The surface this nanobody covers is a helix and the loop that follows it on a universal stress protein from Aeromonas allosaccharophila, with the edge of a strand and part of another helix nearby. It mixes charged side chains, hydrophobic ones and exposed backbone.

Target sequence: MRNNIMLMLQGVDGEHDLFQYATALAKTLNGKLTLVHVIFNQKENARVLNVDIRSSISDRELAIRQKINEWRLSTDIIPNIETLLTDDIGNDLQTLLERCKINLLVIG

Starting nanobody: QVQLQESGGGLVQPGGSLRLSCAASGSISGILGIGWYRQPPGKQREWVATIKSSGSLKYADSVKGRFAISRDNAKNTVYLQMNDLKPEDTAVYYCNAIMDMSNSWGQGTQVTVSS

Predicted complex (target, then binder):
């Protein structure tokens, strides 16, 4: 069985280094890499903050997709990509790990 | 979707040159870039060079100064000019098209550098 490695991304700084680490690990283990862009659904926070949170989420999603596409253009391992919209990260992550048969998780 | 066909591989002596072609067809307007990869005998596939849709170029350190990537938009074809070939350049060469959230591989073309 090949190792199935997941890297969770939230669109914050420093994640390119995590991507490079996860890519090197996948290459060393002759495994697969799945990138998961996690978007936290924080409706209650949007009400409290009184900000244009949906526009901000849209811009953040676009920015991380652009980064991921740039990383894919010059990497040894071309990853599978998933988006996880969640208000219950514990349960939703467990479901995703089982569905994708992940046996290694990299988080920042 | 996008289909890719490599050509131009063959047997060449050390120090020789080859030009590989990657012809793209199908839904090509969504291509963000086309990359060349190679798989040496008994080794894992590795990245060689990429041309972005913008025209920007990037090369792996092992081929800088010897390989040049270019494209002909009229023919929807990307080329890899390989000069000063060495035995370690022996591999099956593949092209890959990167699209938003997806990619497509060609079938590969064999390059053998031997006396």

Numbering is sequential along each chain, with no antibody scheme applied. At the start, the binder's CDR3 loop lies against the target's Arg65, Asn69, Arg72, Ile78 and Ile81, CDR2 meets Glu70, Leu73 and Ser74, and the framework reaches Thr75, Asp76 and Lys27. Nothing here is measured: the structures are computed, and each binding change reflects how a prediction rates the variant's interface.

## Variant 1

Q: What happens with G33H+D100I, in CDR1 and CDR3?

A: The variant ranks far worse than the starting design, which remains the running best. The binder's Gly33 only grazes target Leu73, but its Asp100 forms a salt bridge with target Arg65 and a hydrogen bond to Asn69, which isoleucine cannot do. The variant has no reliable placement, and neither mutation can be blamed alone.

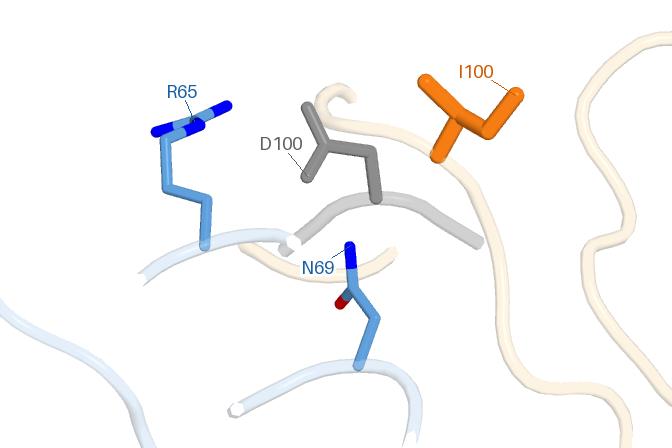
D100I near Arg65 and Asn69, overlaid on the earlier pose, with the old side chain gray, the new one orange and target residues blue. These views use one predicted model apiece and draw its polar contacts as dashes; the text counts only contacts that most of the models share.

## Variant 2

Q: How does the framework mutation N96E fare?

A: The predicted effect is strongly negative. The binder's Asn96, at the base of CDR3, rests against target Ile78, and with glutamate the pose becomes uncertain. A charge may be costly beside that hydrophobic side chain.

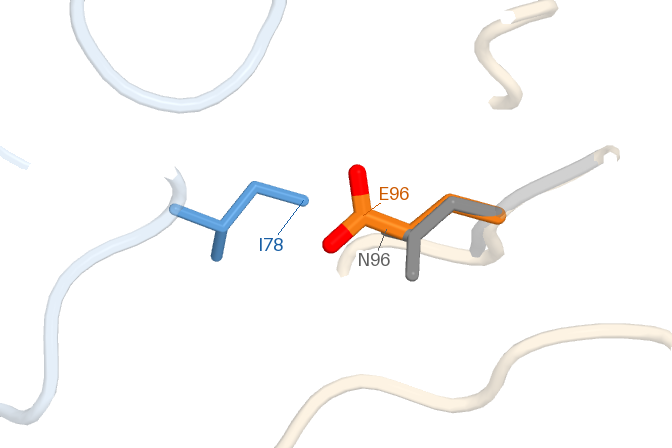
N96E beside target Ile78, overlaid on the earlier pose.

## Variant 3

Q: What about K52Q+M101Y, in CDR2 and CDR3?

A: The modelled interaction gets much weaker. The binder's Lys52 pairs with target Glu70 and touches Leu73, while its Met101 lies against target Arg65 and Ile81. The pair removes a charge and swaps a flexible chain for a ring. No dependable pose emerges to tell their effects apart.

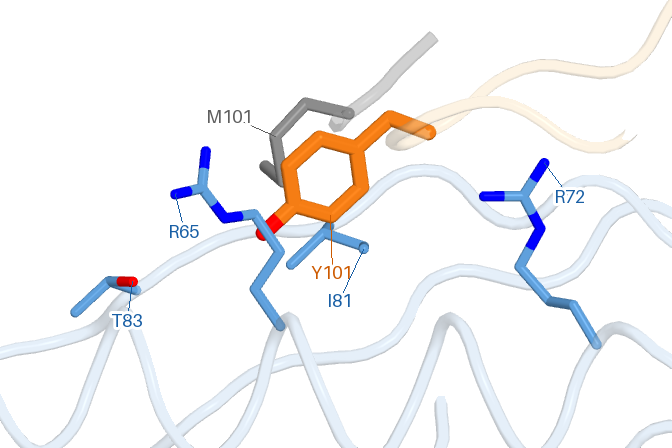
M101Y with target Arg65, Arg72, Ile81 and Thr83.

## Variant 4

Q: What does M99L do in CDR3?

A: It ranks better and becomes the running best. Either residue hydrogen-bonds to target Arg72 through its backbone, so leucine may act indirectly, by shaping the loop. Elsewhere, the binder's Tyr37 settles against target Thr75 and Asp76, and its Arg45 gains a backbone hydrogen bond to target Lys27. The links from binder Lys58 to target Ser74 disappear, as does Trp47's backbone bond to Asp76.

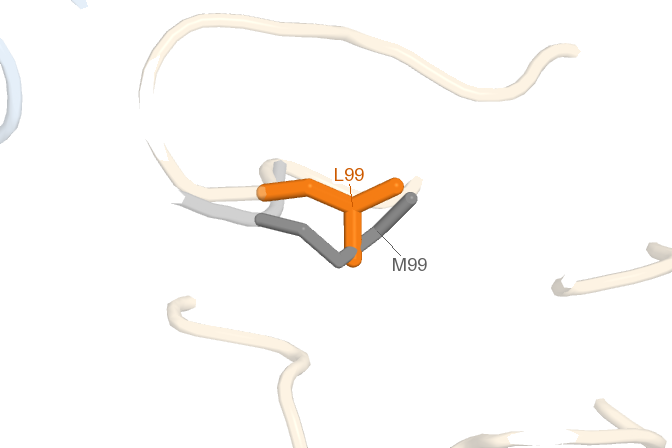
M99L, with the old binder overlaid on the new pose.

## Variant 5

Q: And L99K, at the same position?

A: The predicted effect is sharply negative, and Leu99 stays. Lysine could offer the same backbone bond to target Arg72, yet the binder cannot be placed with confidence. The loop may need a hydrophobic side chain here.

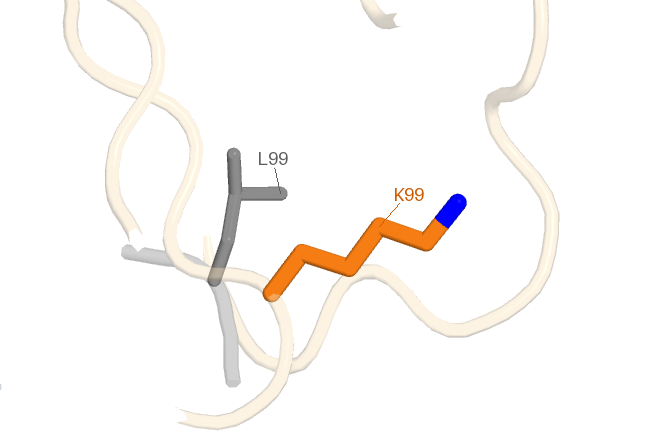
A close-up of L99K.

## Variant 6

Q: What follows from N103Y in CDR3?

A: The ranking hardly moves, and the mutation is not kept. The binder's Asn103 hydrogen-bonds to target Arg72 and touches Ile78. Tyrosine stays against Ile78 but bonds to Asn80 instead. The binder's Tyr37 leaves target Thr75 and Asp76 for Ile78, while its Gln44 and Trp47 gain hydrogen bonds, so gains and losses seem to cancel.

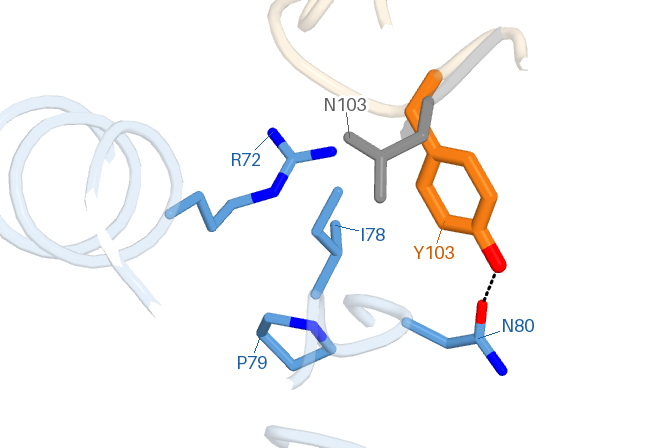
N103Y with target Arg72, Ile78, Pro79 and Asn80, the old binder overlaid on the new pose.

## Variant 7

Q: How does CDR3 respond to D100G+M101A?

A: The modelled interaction weakens greatly. The binder's Asp100 had held target Arg65 and Asn69, and its Met101 had nestled among Arg65, Ile68, Pro79 and Ile81. In the variant the binder sits differently, with Gly100 bonded backbone to backbone with target Thr83 and Ala101 against Leu85. The two side chains together probably anchor the original pose.

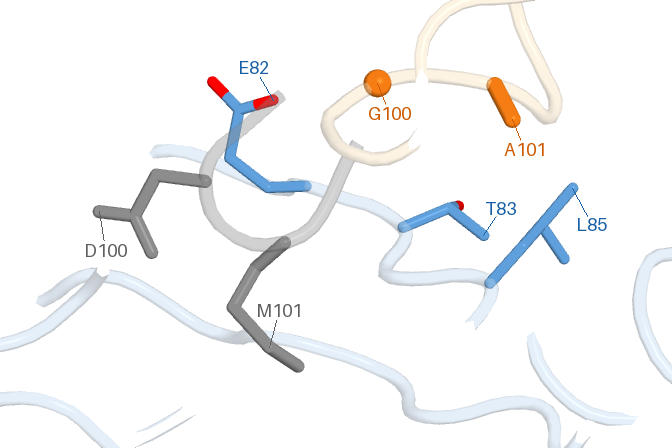
D100G+M101A with target Glu82, Thr83 and Leu85, the old binder overlaid on the new pose.

## Variant 8

Q: What does D100H do on its own?

A: It ranks far worse, with no trustworthy pose. Histidine can form hydrogen bonds, but it is bulkier than aspartate and lacks the negative charge that likely suits target Arg65.

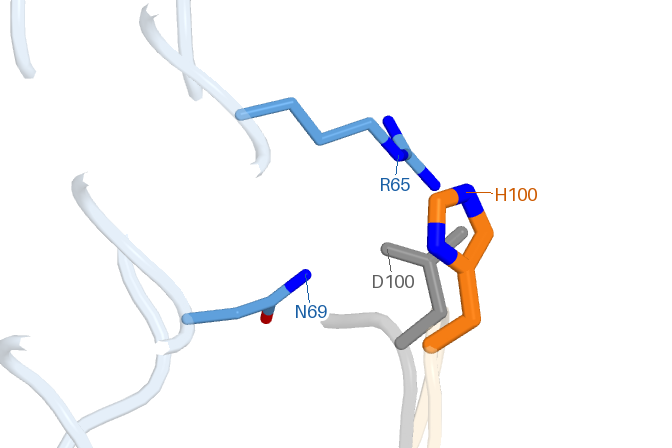
D100H near target Arg65 and Asn69, overlaid on the earlier pose.

## Variant 9

Q: How does N103W compare?

A: The predicted effect is heavily negative. The binder's Asn103 sits by target Arg72 and Ile78, and tryptophan leaves the pose unresolved. Since tyrosine is tolerated, the trouble may be the broader double ring rather than aromatic character.

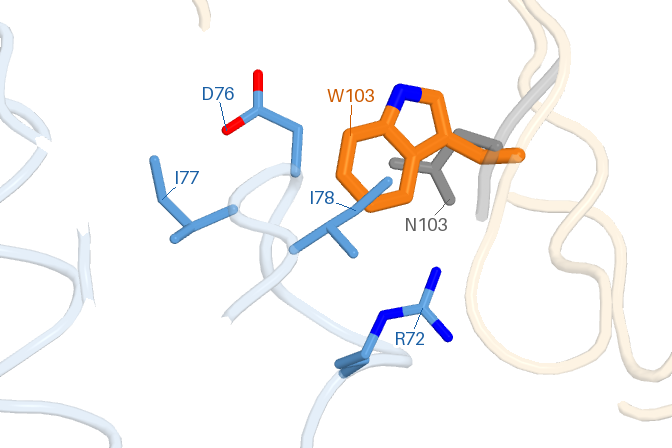
N103W near target Arg72, Asp76, Ile77 and Ile78, overlaid on the earlier pose.

## Variant 10

Q: What comes of I28T in CDR1?

A: The variant ranks much worse. Neither residue touches the target steadily, so local contacts do not explain this. Farther off, the binder's Arg45 loses its salt bridge with target Asp76 and its backbone bond to Lys27, and its Tyr37 shifts from target Thr75 toward Ile78.

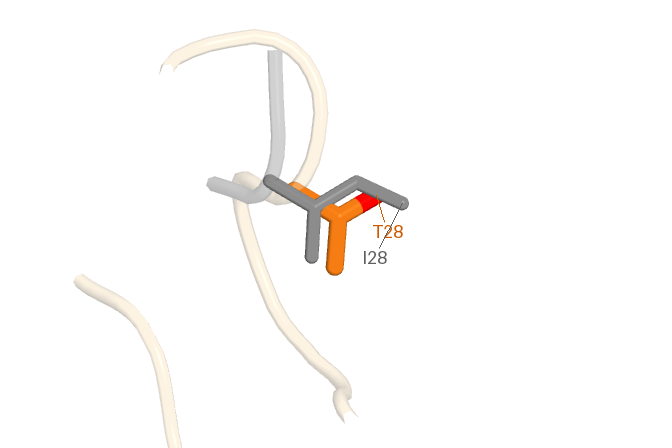
I28T, with the old binder overlaid on the new pose.

## Variant 11

Q: What happens with K52N+I98K, in CDR2 and CDR3?

A: The modelled interaction gets stronger, and both mutations join Leu99 in the running best. The binder's Asn52 gives up the salt bridge with target Glu70 and only brushes Leu73. Where Ile98 touched Leu73, Lys98 lies along both Leu73 and Arg72 and hydrogen-bonds to the backbone of target Arg72 and Thr75. The binder's Asn103 also gains a bond to the Asp76 backbone. These bonds may outweigh the like charges of Lys98 and Arg72, though neither mutation is tested alone.

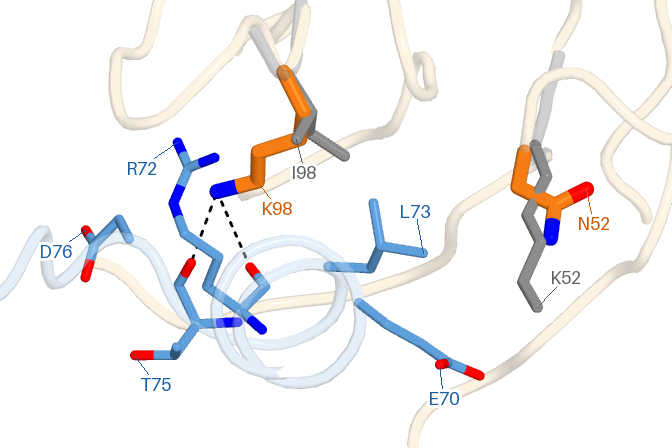
K52N+I98K with target Glu70, Arg72, Leu73, Thr75 and Asp76.

## Variant 12

Q: What does N103Q bring?

A: The predicted effect is positive, and Gln103 is carried forward. Glutamine keeps the bond to the target's Asp76 backbone and the contact with Ile78, and now also rests against Asp76. It drops the bond to target Arg72, and the binder's Lys98 loses its bond to that residue's backbone. The longer amide may simply fit the target's loop better.

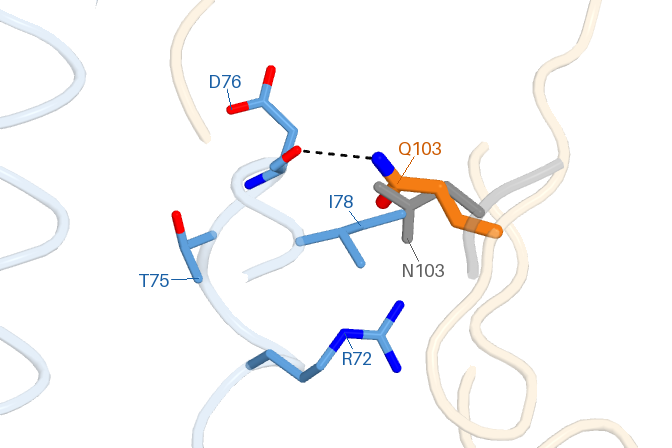
N103Q with target Arg72, Thr75, Asp76 and Ile78.

## Variant 13

Q: How does K98L fare?

A: It ranks far below the running best. Leucine still touches target Arg72 and Leu73 and removes the like-charge pairing, but cannot hydrogen-bond to the Thr75 backbone. The binder's Tyr37 also loses its hold on target Thr75 and Asp76, and new contacts elsewhere do not compensate. This suggests that lysine's amino group is worth its electrostatic cost.

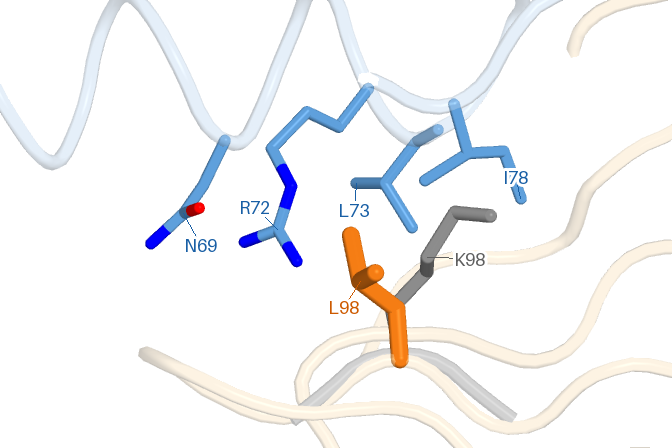
K98L with target Asn69, Arg72, Leu73 and Ile78, the old binder overlaid on the new pose.

## Variant 14

Q: What about D100V?

A: The modelled interaction gets weaker. Valine loses the salt bridge with target Arg65 and the hydrogen bond to Asn69, making only glancing contact with Asn69 and Arg72. The binder's neighbouring Met101 also lets go of target Arg65 and Ile68, so aspartate may help seat it.

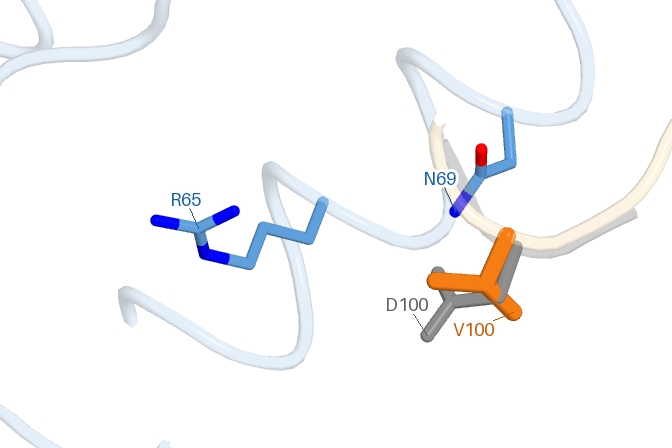
D100V with target Arg65 and Asn69.

## Variant 15

Q: What is the effect of S102K in CDR3?

A: The predicted effect is about neutral, and Ser102 stays. Both residues hydrogen-bond to target Arg72 through their backbone, which probably explains why the swap matters so little.

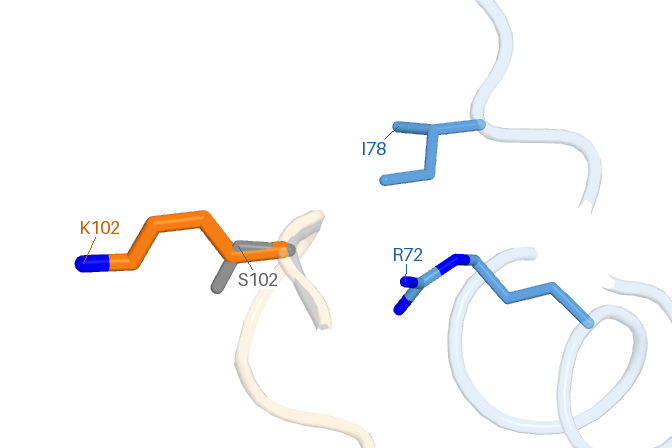
S102K with target Arg72 and Ile78.

## Variant 16

Q: How does K98N+L99N turn out?

A: The variant ranks far worse, and its placement is uncertain. Asparagine may be too short to reach the target's Thr75 backbone as the binder's Lys98 does, and position 99 loses its hydrophobic side chain. Either could be responsible.

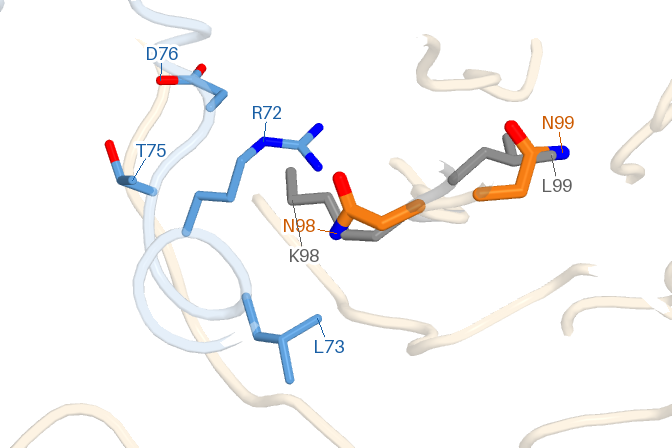
K98N+L99N near target Arg72, Leu73, Thr75 and Asp76, overlaid on the earlier pose.

## Variant 17

Q: What happens with M101W+Q103N?

A: The modelled interaction becomes much weaker. The binder's Trp101 meets target Arg65, Ile68, Pro79 and Ile81 as methionine does, but lacks the backbone bond to Asn69. Its Asn103 regains the bond to target Arg72 and no longer rests against Asp76. That reverses an earlier improvement, so tryptophan cannot take all the blame.

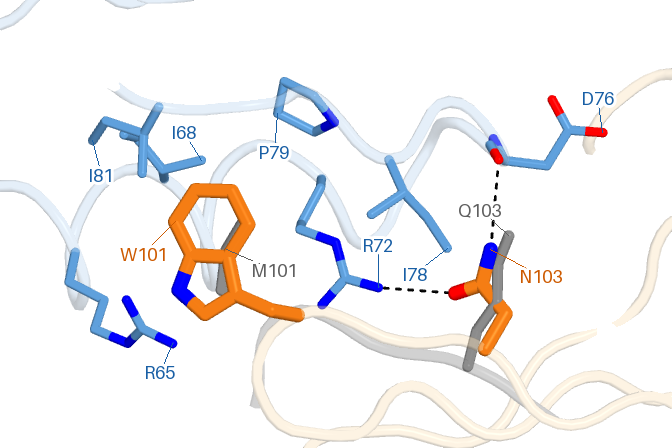
M101W+Q103N with target Arg65, Ile68, Arg72, Asp76, Ile78, Pro79 and Ile81.

## The resulting design

The overall best is variant 12, which carries K52N+I98K+M99L+N103Q. It ranks far better than the start, with moderate confidence in its predicted interface.

Final nanobody: QVQLQESGGGLVQPGGSLRLSCAASGSISGILGIGWYRQPPGKQREWVATINSSGSLKYADSVKGRFAISRDNAKNTVYLQMNDLKPEDTAVYYCNAKLDMSQSWGQGTQVTVSS

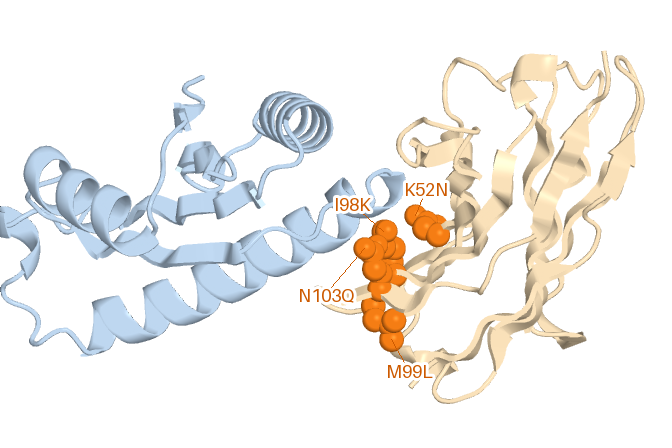
The final complex, with the target pale blue, the binder pale orange and the side chains that differ from the start as orange spheres.

## What this target wants

The predictions favor an interface carried by CDR3. Binder position 98 suits a long hydrogen-bond donor, lysine, that reaches the target's Thr75 backbone. Position 99 does best with hydrophobic leucine, and 100 with aspartate facing target Arg65 and Asn69. Flexible Met101 fits among target Ile68, Pro79 and Ile81, although its replacements are only tested in pairs. At 103, glutamine is favored against target Asp76 and Ile78, while 102 works through its backbone and accepts serine or lysine.

In the framework, the binder's Tyr37 and Arg45 hold target Thr75, Asp76 and Lys27, contacts that slip in some poorer variants. The salt bridge to target Glu70 appears dispensable, at least with Lys98 present. The predictions argue against giving up the binder's Asp100, and against glutamate at 96, leucine at 98, lysine at 99, tryptophan at 103 and threonine at 28, even though that last position makes no steady contact with the target.